The target is a glutaredoxin domain-containing protein from a Candidatus Nanogingivalaceae bacterium, and the sequence shown may be one domain of it. Its binding site spans several β-strands, the helices beside them and their connecting loops, mixing hydrophobic and acidic side chains. The binder is a nanobody (VHH) of 118 residues. All structures and changes in binding described here come from computation, not measurement.

Target sequence: MAKVVYVYTKPNCVQCRMVKRYLDNKKIPFIEINIENDEDVINFLKGQGISSAPAIFYGETDKNNGLLLENATNFTGNNQNELKKLVEFFE

Starting binder sequence: EVQLVESGGGLVQPGGSLRLSCTASGMISRIILMGWYRQAPGNQRELAATITSRDSPIYADSVKGRFTISRDKNTVYLQMNSLKPEDTAVYYCHLLLLPSSRYLQYYWGQGTQVTVSS

The predicted pose of the binder on its target:
Amino acid sequence: MAKVVYVYTKPNCVQCRMVKRYLDNKKIPFIEINIENDEDVINFLKGQGISSAPAIFYGETDKNNGLLLENATNFTGNNQNELKKLVEFFE
Amino acid sequence: EVQLVESGGGLVQPGGSLRLSCTASGMISRIILMGWYRQAPGNQRELAATITSRDSPIYADSVKGRFTISRDKNTVYLQMNSLKPEDTAVYYCHLLLLPSSRYLQYYWGQGTQVTVSS
């Protein structure tokens, strides 16, 4: 089982760059997905109650290399409190 | 089930080139991202390059200008030019599918070794 971080970003997004820099400095690997007006991705995020970028999902994966969303944590923005919790999860 | 078939690794001298490919097959829903992450001994797996289904590439700073990622349907390619010893790593293909309301599904390839040594 592995710990994963997915970061959904958009172009010209200051908070997206701040989050990526924070994770890089903490040496936490993550997968970046540029939303780029992909309506399917946008609809997924809206279904999770998310309407802004960056949107961050993290948690521990199952044996099938998937992340069950009810067991994952998500948040948006350059949220320092949530970023600290994410780092503690990886410690 | 989905399978990732990687190829193109090997041993090259500094300054050489390699071209990696990775084909996804099987019961594939909507792909949103493909690409490569790499892992050298003693290091964490790190980004090399990814590309979205909208052909938006992302490169690690360490490979910009030397690596080019491209995609043709379910196959992703990484052209690696001007290779350096620091590029030595196992390169893992990554595939991310459009998440469902409950589940984020991804796949990793088994990895292909790239060794840059004189």

Numbering is sequential along each chain, with no antibody scheme applied. Initially, the binder's CDR3 lies along target residues Asn64 to Leu69 and reaches target Tyr6 and Phe44. CDR1 and CDR2 face the acidic stretch from target Glu36 to Asp40, and the framework touches target Ile31. Every edit is in the binder, and each candidate is compared with the parent, the best design up to that point.

The binder bearing p.Ser101Arg is predicted to engage the target far less tightly than the parent does. This CDR3 position hydrogen-bonds to target Gln48 through its backbone, both before and after the edit. The long, charged side chain finds no partner, while binder Leu104 gains contact with target Phe44. These contacts do not explain the loss, and the parent is retained.

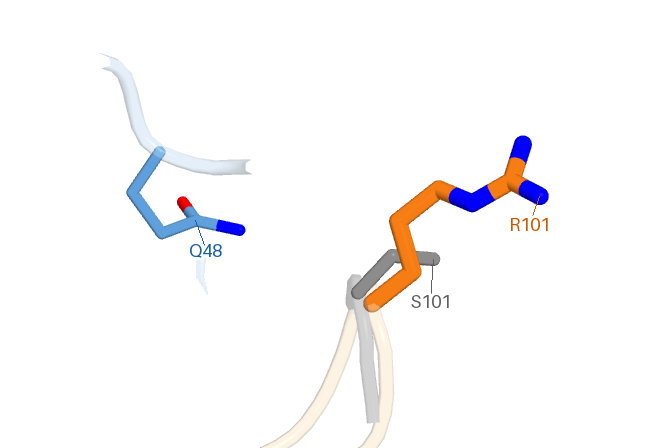
The p.Ser101Arg edit beside target Gln48, with the old side chain in gray, the new one in orange and target residues in blue. Dashes in these pictures mark polar contacts in a single prediction; the text goes by what most predictions agree on, which may be fewer bonds.

The p.Leu104Gly variant is predicted to bind far less tightly than the parent. Leu104, in CDR3, rests against target Tyr6, Leu67 and Leu69 and forms a main-chain hydrogen bond with Leu67. With glycine, no reliable bound arrangement emerges. Removing the side chain probably both empties a hydrophobic patch and loosens the backbone that pairs with the target strand.

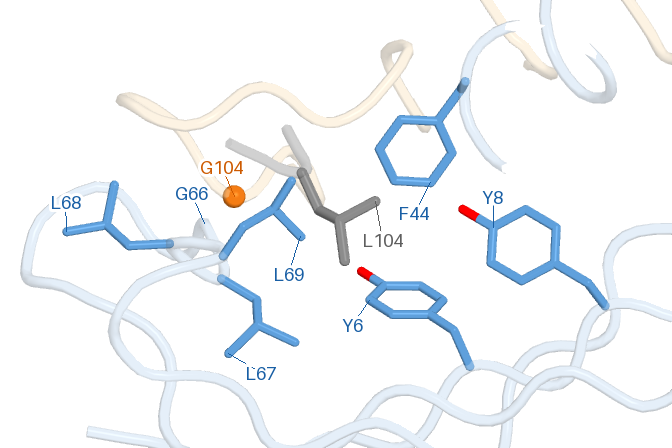
The p.Leu104Gly edit with target Tyr6, Tyr8, Phe44 and Gly66 to Leu69.

Under p.Ile32Glu, interaction with the target is predicted to be favoured. The CDR1 isoleucine touches target Val41 alone. Glutamate keeps that contact, also lies against target Tyr8 and Ile33, and hydrogen-bonds to Tyr8. Its methylene groups may preserve the nonpolar contact while its carboxylate reaches the tyrosine hydroxyl. This candidate becomes the parent.

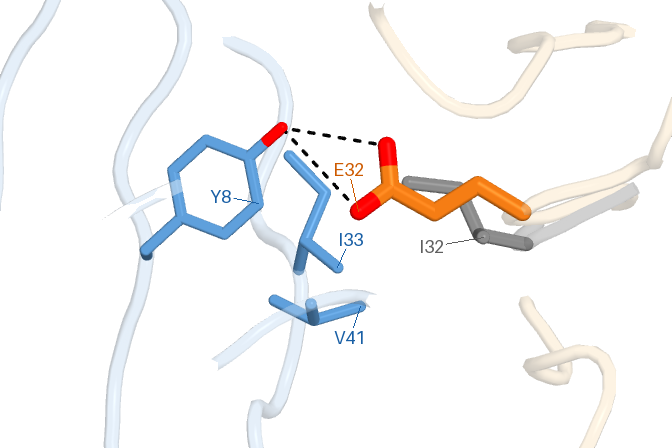
The p.Ile32Glu edit with target Tyr8, Ile33 and Val41.

The candidate bearing p.Arg30Val is expected to engage the target about as tightly as the parent does. Arg30, in CDR1, forms a salt bridge with target Asp40, whereas valine makes no lasting contact. Elsewhere, binder Leu104 gains target Phe44 and Phe57, and binder Tyr37 loses target Ile31. The salt bridge appears dispensable, or else the rearrangement offsets its loss. The edit is not carried forward.

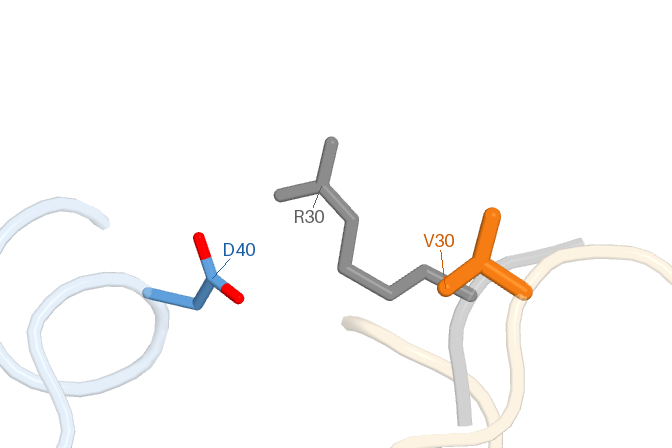
The p.Arg30Val edit beside target Asp40.

The p.Ser101Asn variant is predicted to bind less tightly than the parent. The backbone hydrogen bond to target Gln48 disappears, and asparagine only grazes target Gln48 and Leu69. Binder Tyr106 also loses its hydrogen bond to target Thr61. Since arginine keeps the Gln48 bond yet fares worse, that bond cannot be the whole explanation, and the position may instead influence the shape of CDR3.

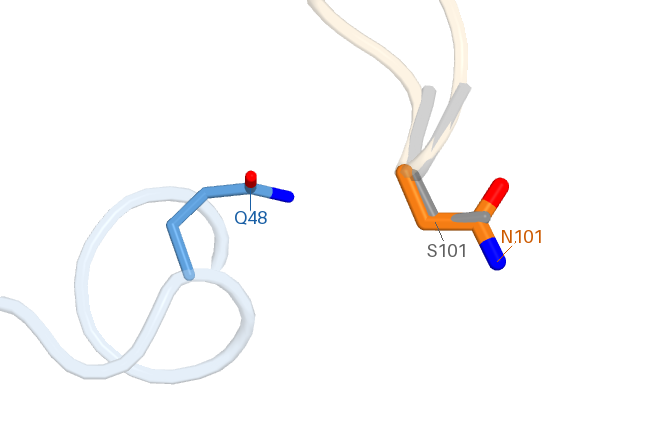
The p.Ser101Asn edit beside target Gln48.

With p.Pro99Asn, the modelled interaction is essentially unaffected. The CDR3 proline sits against target Phe44, and asparagine has no persistent partner. Binder Arg102 now touches Phe44, however, which may make up for the missing proline ring. The parent is unchanged.

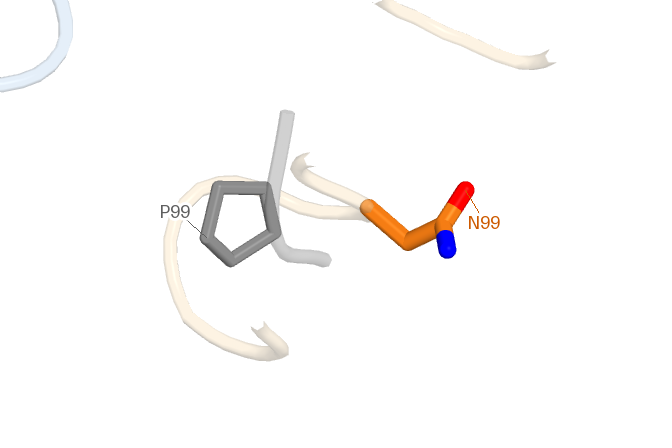
The p.Pro99Asn edit, with the old binder overlaid on the new pose and no target residue near enough to draw.

The binder bearing p.Leu33Ala is predicted to engage the target more tightly than the parent does. The CDR1 leucine contacts target Ile33, and alanine gives this up. Meanwhile, binder Leu104 gains target Phe44 and Phe57, and framework Gln44 meets target Pro29, although a few contacts are lost, including that of binder Tyr106 with target Tyr6. A smaller side chain may let the binder settle better. The added Leu104 contacts are not sufficient explanation, as they also appear with p.Arg30Val. This candidate becomes the parent, now carrying p.Ile32Glu + p.Leu33Ala.

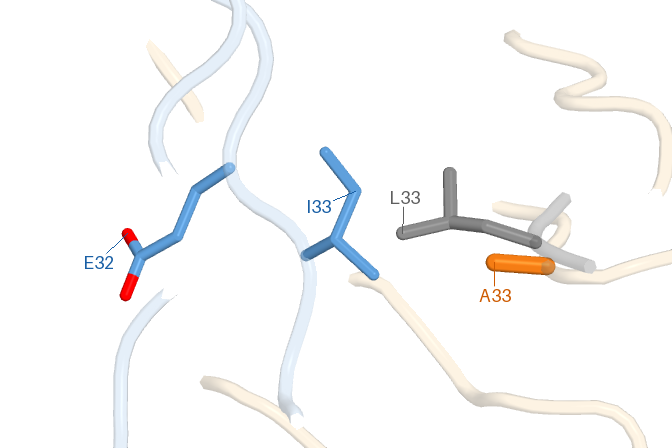
The p.Leu33Ala edit with target Glu32 and Ile33.

The p.Tyr106Leu variant is computed to bind far less tightly than the parent. This CDR3 tyrosine covers target Val4, Ile31, Thr61 and Asn65, whereas leucine reaches only target Tyr6. Farther away, binder Arg54 loses its salt bridge to target Asp40. A broad aromatic ring with a polar tip seems to suit this partly polar surface in a way that a shorter aliphatic group does not.

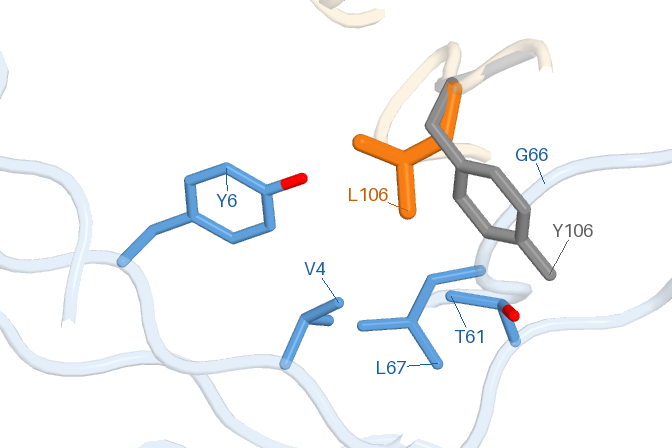
The p.Tyr106Leu edit, with the old binder overlaid on the new pose, alongside target Val4, Tyr6, Thr61, Gly66 and Leu67.

Under p.Tyr103Ser, interaction is predicted to be strongly disfavoured. Tyr103, in CDR3, hydrogen-bonds to target Asp62 and lies across target Gly66, Leu67 and Leu68. The serine variant yields no dependable model of the complex. Serine retains a hydroxyl, but it presumably has neither the reach to meet Asp62 nor the surface to cover the strand.

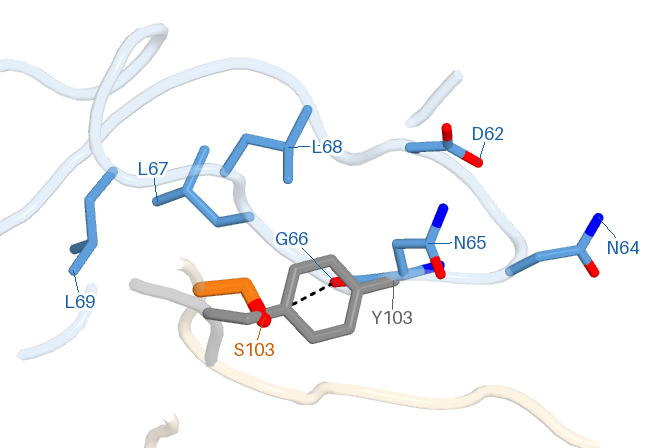
The p.Tyr103Ser edit with target Asp62 and Asn64 to Leu69.

The candidate bearing p.Leu104Thr is expected to engage the target far less tightly than the parent does. In this parent, Leu104 is surrounded by target Tyr6, Phe44, Phe57, Leu67 and Leu69. Threonine keeps only Tyr6, the main-chain bond to Leu67 is lost, and the binder shifts on the target. A short, polar side chain is probably a poor fit for this hydrophobic pocket, and a new salt bridge from binder Arg30 to target Asp38 does not compensate.

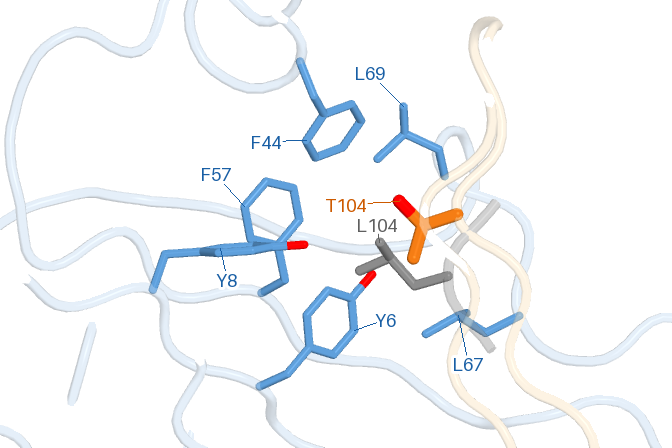
The p.Leu104Thr edit with target Tyr6, Tyr8, Phe44, Phe57, Leu67 and Leu69.

The p.Leu96Asp + p.Leu104Thr variant is predicted to bind far less tightly than the parent. Leu96, in CDR3, touches target Tyr6 and Ile33, and aspartate retains only Ile33. Here Thr104 keeps the main-chain bond to target Leu67 and adds hydrogen bonds to Tyr6 and the Leu67 backbone, but it misses target Phe44, Phe57 and Leu69. Polar bonds apparently do not replace that hydrophobic contact. Because p.Leu104Thr alone gives a large predicted loss, the pair reveals little about Asp96.

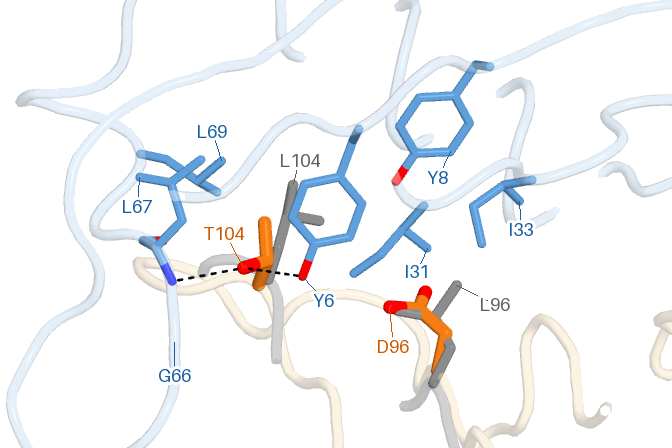
The p.Leu96Asp + p.Leu104Thr edits with target Tyr6, Tyr8, Ile31, Ile33, Gly66, Leu67 and Leu69.

With p.Tyr103Phe, the modelled interaction is disfavoured. Phenylalanine stays against target Gly66 and Leu68 but loses target Leu67 and all contact with Asp62, including the hydrogen bond. The predicted penalty is smaller than with serine, suggesting that the ring holds the loop in place and the hydroxyl adds to that hold. The parent keeps its tyrosine.

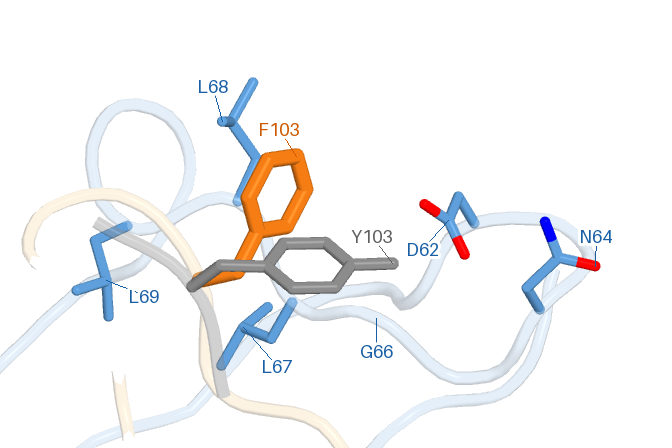
The p.Tyr103Phe edit with target Asp62, Asn64 and Gly66 to Leu69.

The binder bearing p.Ser100Lys is predicted to engage the target far less tightly than the parent does. This CDR3 serine merely brushes target Phe44, and lysine has no stable contact. In the framework, binder Tyr37 loses target Ile31, and binder Gln44 trades target Pro29 for a hydrogen bond to the backbone of target Lys27. These modest changes do not account for so large an effect.

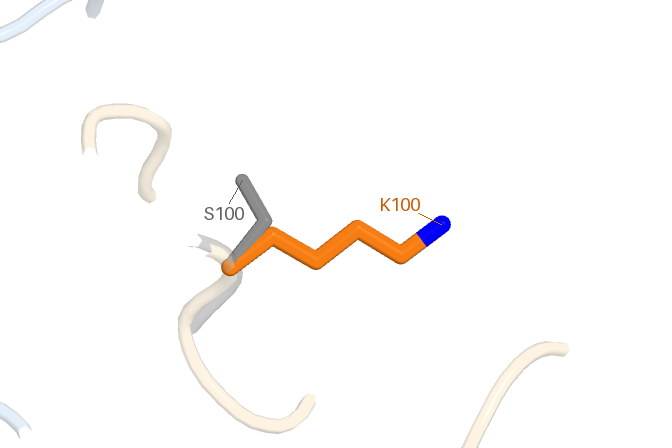
The p.Ser100Lys edit, with no target residue close enough to be shown.

The p.Pro57Leu + p.Leu104Ile variant is computed to bind far less tightly than the parent. Position 57, in CDR2, only skims target Asn34 with either side chain. Ile104 preserves most of the leucine's contacts and its main-chain bond but does not reach target Phe57, and binder Arg54 loses its salt bridge to target Asp38. The β-branched isoleucine may fit the pocket less well, or removing the proline may alter CDR2. Neither edit is tested alone, so the cause remains open.

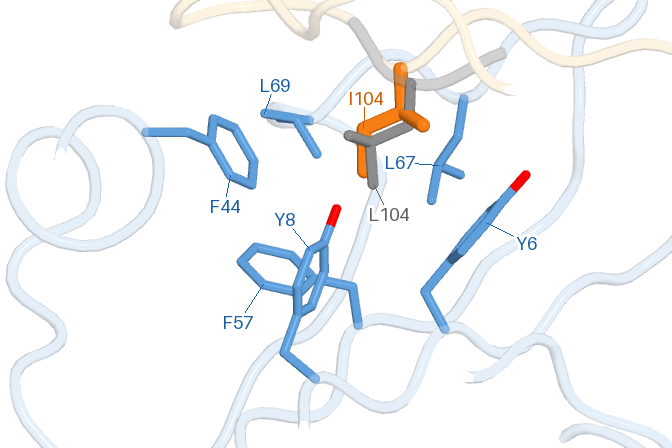
The p.Leu104Ile edit with target Tyr6, Tyr8, Phe44, Phe57, Leu67 and Leu69.

Under p.Tyr103His, interaction is predicted to be strongly disfavoured. In place of the tyrosine's contacts with target Asp62 and Gly66 to Leu68, the model offers no trustworthy placement of the binder. Histidine is aromatic and can donate a hydrogen bond, but it is smaller and more polar. Taken with phenylalanine and serine, this suggests that a large, mostly nonpolar ring matters most here.

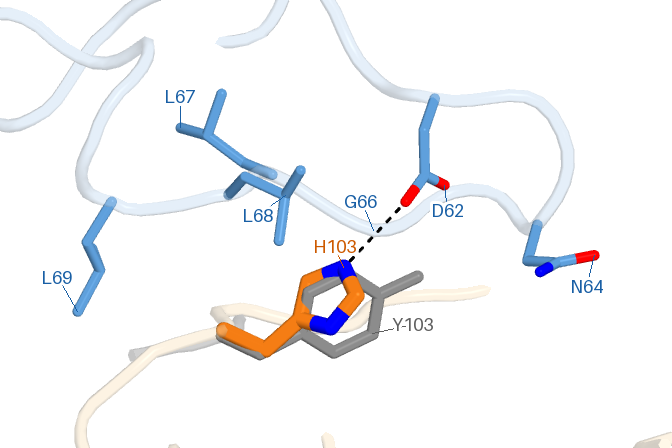
The p.Tyr103His edit with target Asp62, Asn64 and Gly66 to Leu69.

The candidate bearing p.Leu98Ile is expected to engage the target about as tightly as the parent does. Both side chains at this CDR3 position lean on target Asp40, so the branching pattern seems unimportant. Binder Glu32 comes close to the like charge of Asp40, with no evident net cost. The edit is not adopted.

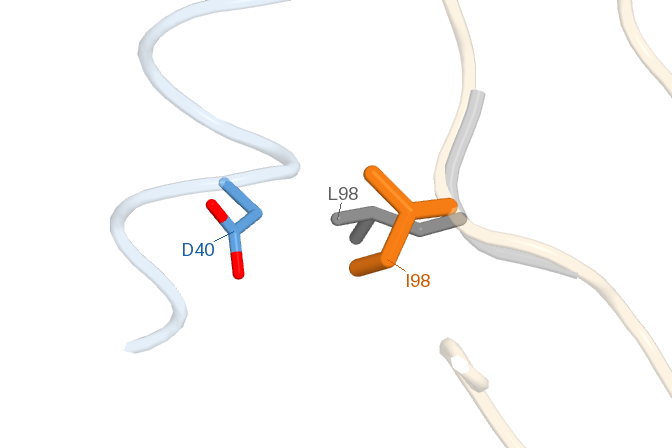
The p.Leu98Ile edit beside target Asp40.

The p.Leu96Asp + p.Ser101Pro variant is predicted to bind more tightly than the parent. Asp96 keeps the leucine's contacts with target Tyr6 and Ile33 and adds a hydrogen bond to Tyr6. Pro101 preserves the backbone bond to target Gln48, while binder Tyr106 regains Tyr6 and binder Gln105 regains a bond to the backbone of target Asn65. The carboxylate may suit the tyrosine hydroxyl, and proline may steady the loop in a way that arginine and asparagine do not. Neither edit can be credited separately, and both pass into the new parent.

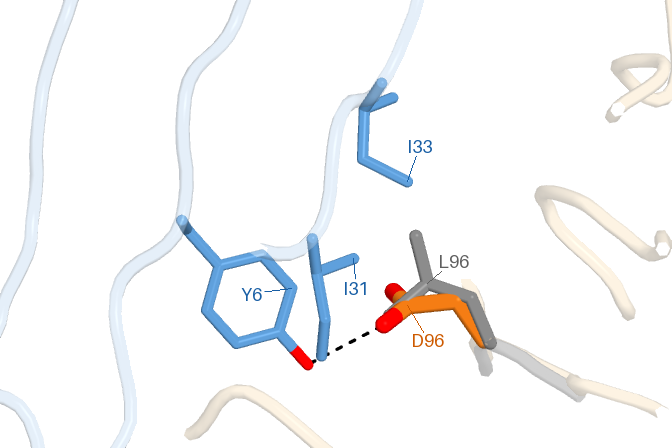
The p.Leu96Asp edit with target Tyr6, Ile31 and Ile33.

With p.Tyr103Phe + p.Tyr106Lys, the modelled interaction is strongly disfavoured. Phe103 loses the hydrogen bond to target Asp62 and touches only target Asn65 and Leu68. Lys106 bonds to target Tyr6 and the Gly66 backbone and stays against Thr61, but abandons target Val4, Ile31 and Asn65, and the binder moves to a different position. The loss agrees with earlier replacements of each tyrosine, although it cannot be divided between the edits. The parent stands.

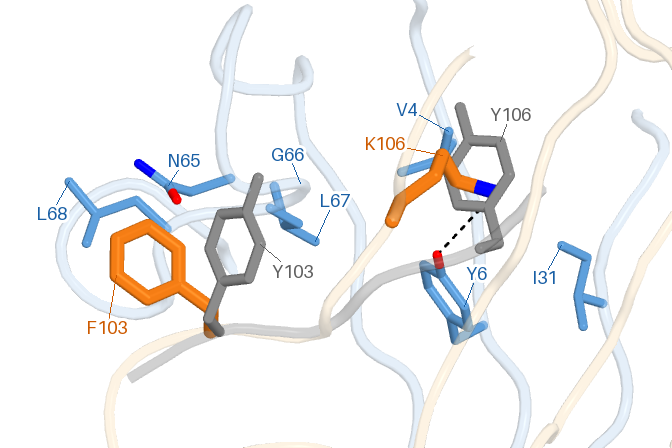
The p.Tyr103Phe + p.Tyr106Lys edits with target Val4, Tyr6, Ile31 and Asn65 to Leu68.

The best design overall carries p.Ile32Glu + p.Leu33Ala + p.Leu96Asp + p.Ser101Pro. It is predicted to bind far more tightly than the starting binder, and its interface is modelled with confidence.

Final binder sequence: EVQLVESGGGLVQPGGSLRLSCTASGMISRIEAMGWYRQAPGNQRELAATITSRDSPIYADSVKGRFTISRDKNTVYLQMNSLKPEDTAVYYCHLDLLPSPRYLQYYWGQGTQVTVSS

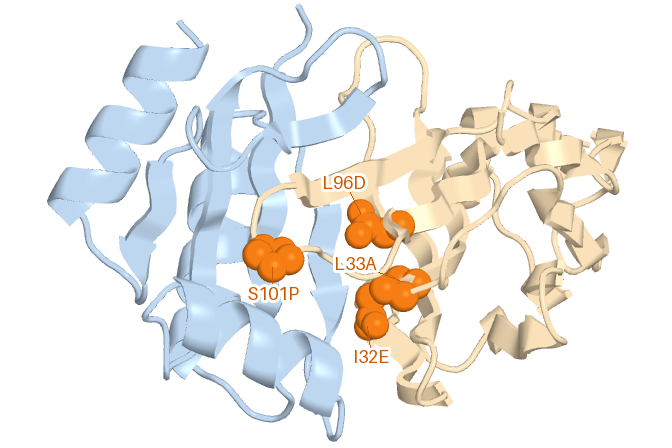
The whole final complex, with the target in pale blue, the binder in pale orange and the side chains that differ from the start as orange spheres.

For this target, the predictions favour a CDR3 that pairs its backbone with the strand around target Leu67 and presents large side chains at binder positions 103, 104 and 106. Position 103 prefers tyrosine, with its ring over target Gly66 to Leu68 and its hydroxyl at Asp62. Position 104 prefers leucine, filling the pocket of target Tyr6, Phe44, Phe57, Leu67 and Leu69. Position 106 prefers tyrosine, spanning target Val4, Tyr6, Ile31, Thr61 and Asn65.

Around this core, the predictions favour a small side chain at binder position 33, aspartate at 96 together with proline at 101, and glutamate at 32. The role of that glutamate is uncertain, since in the final model it touches target Val41, lies near the like charge of target Asp38 and no longer bonds to Tyr8. Binder positions 30, 98 and 99 tolerate the substitutions tried. The models argue against shrinking or replacing the core side chains, even in exchange for new hydrogen bonds, and against lysine at 100 or arginine or asparagine at 101.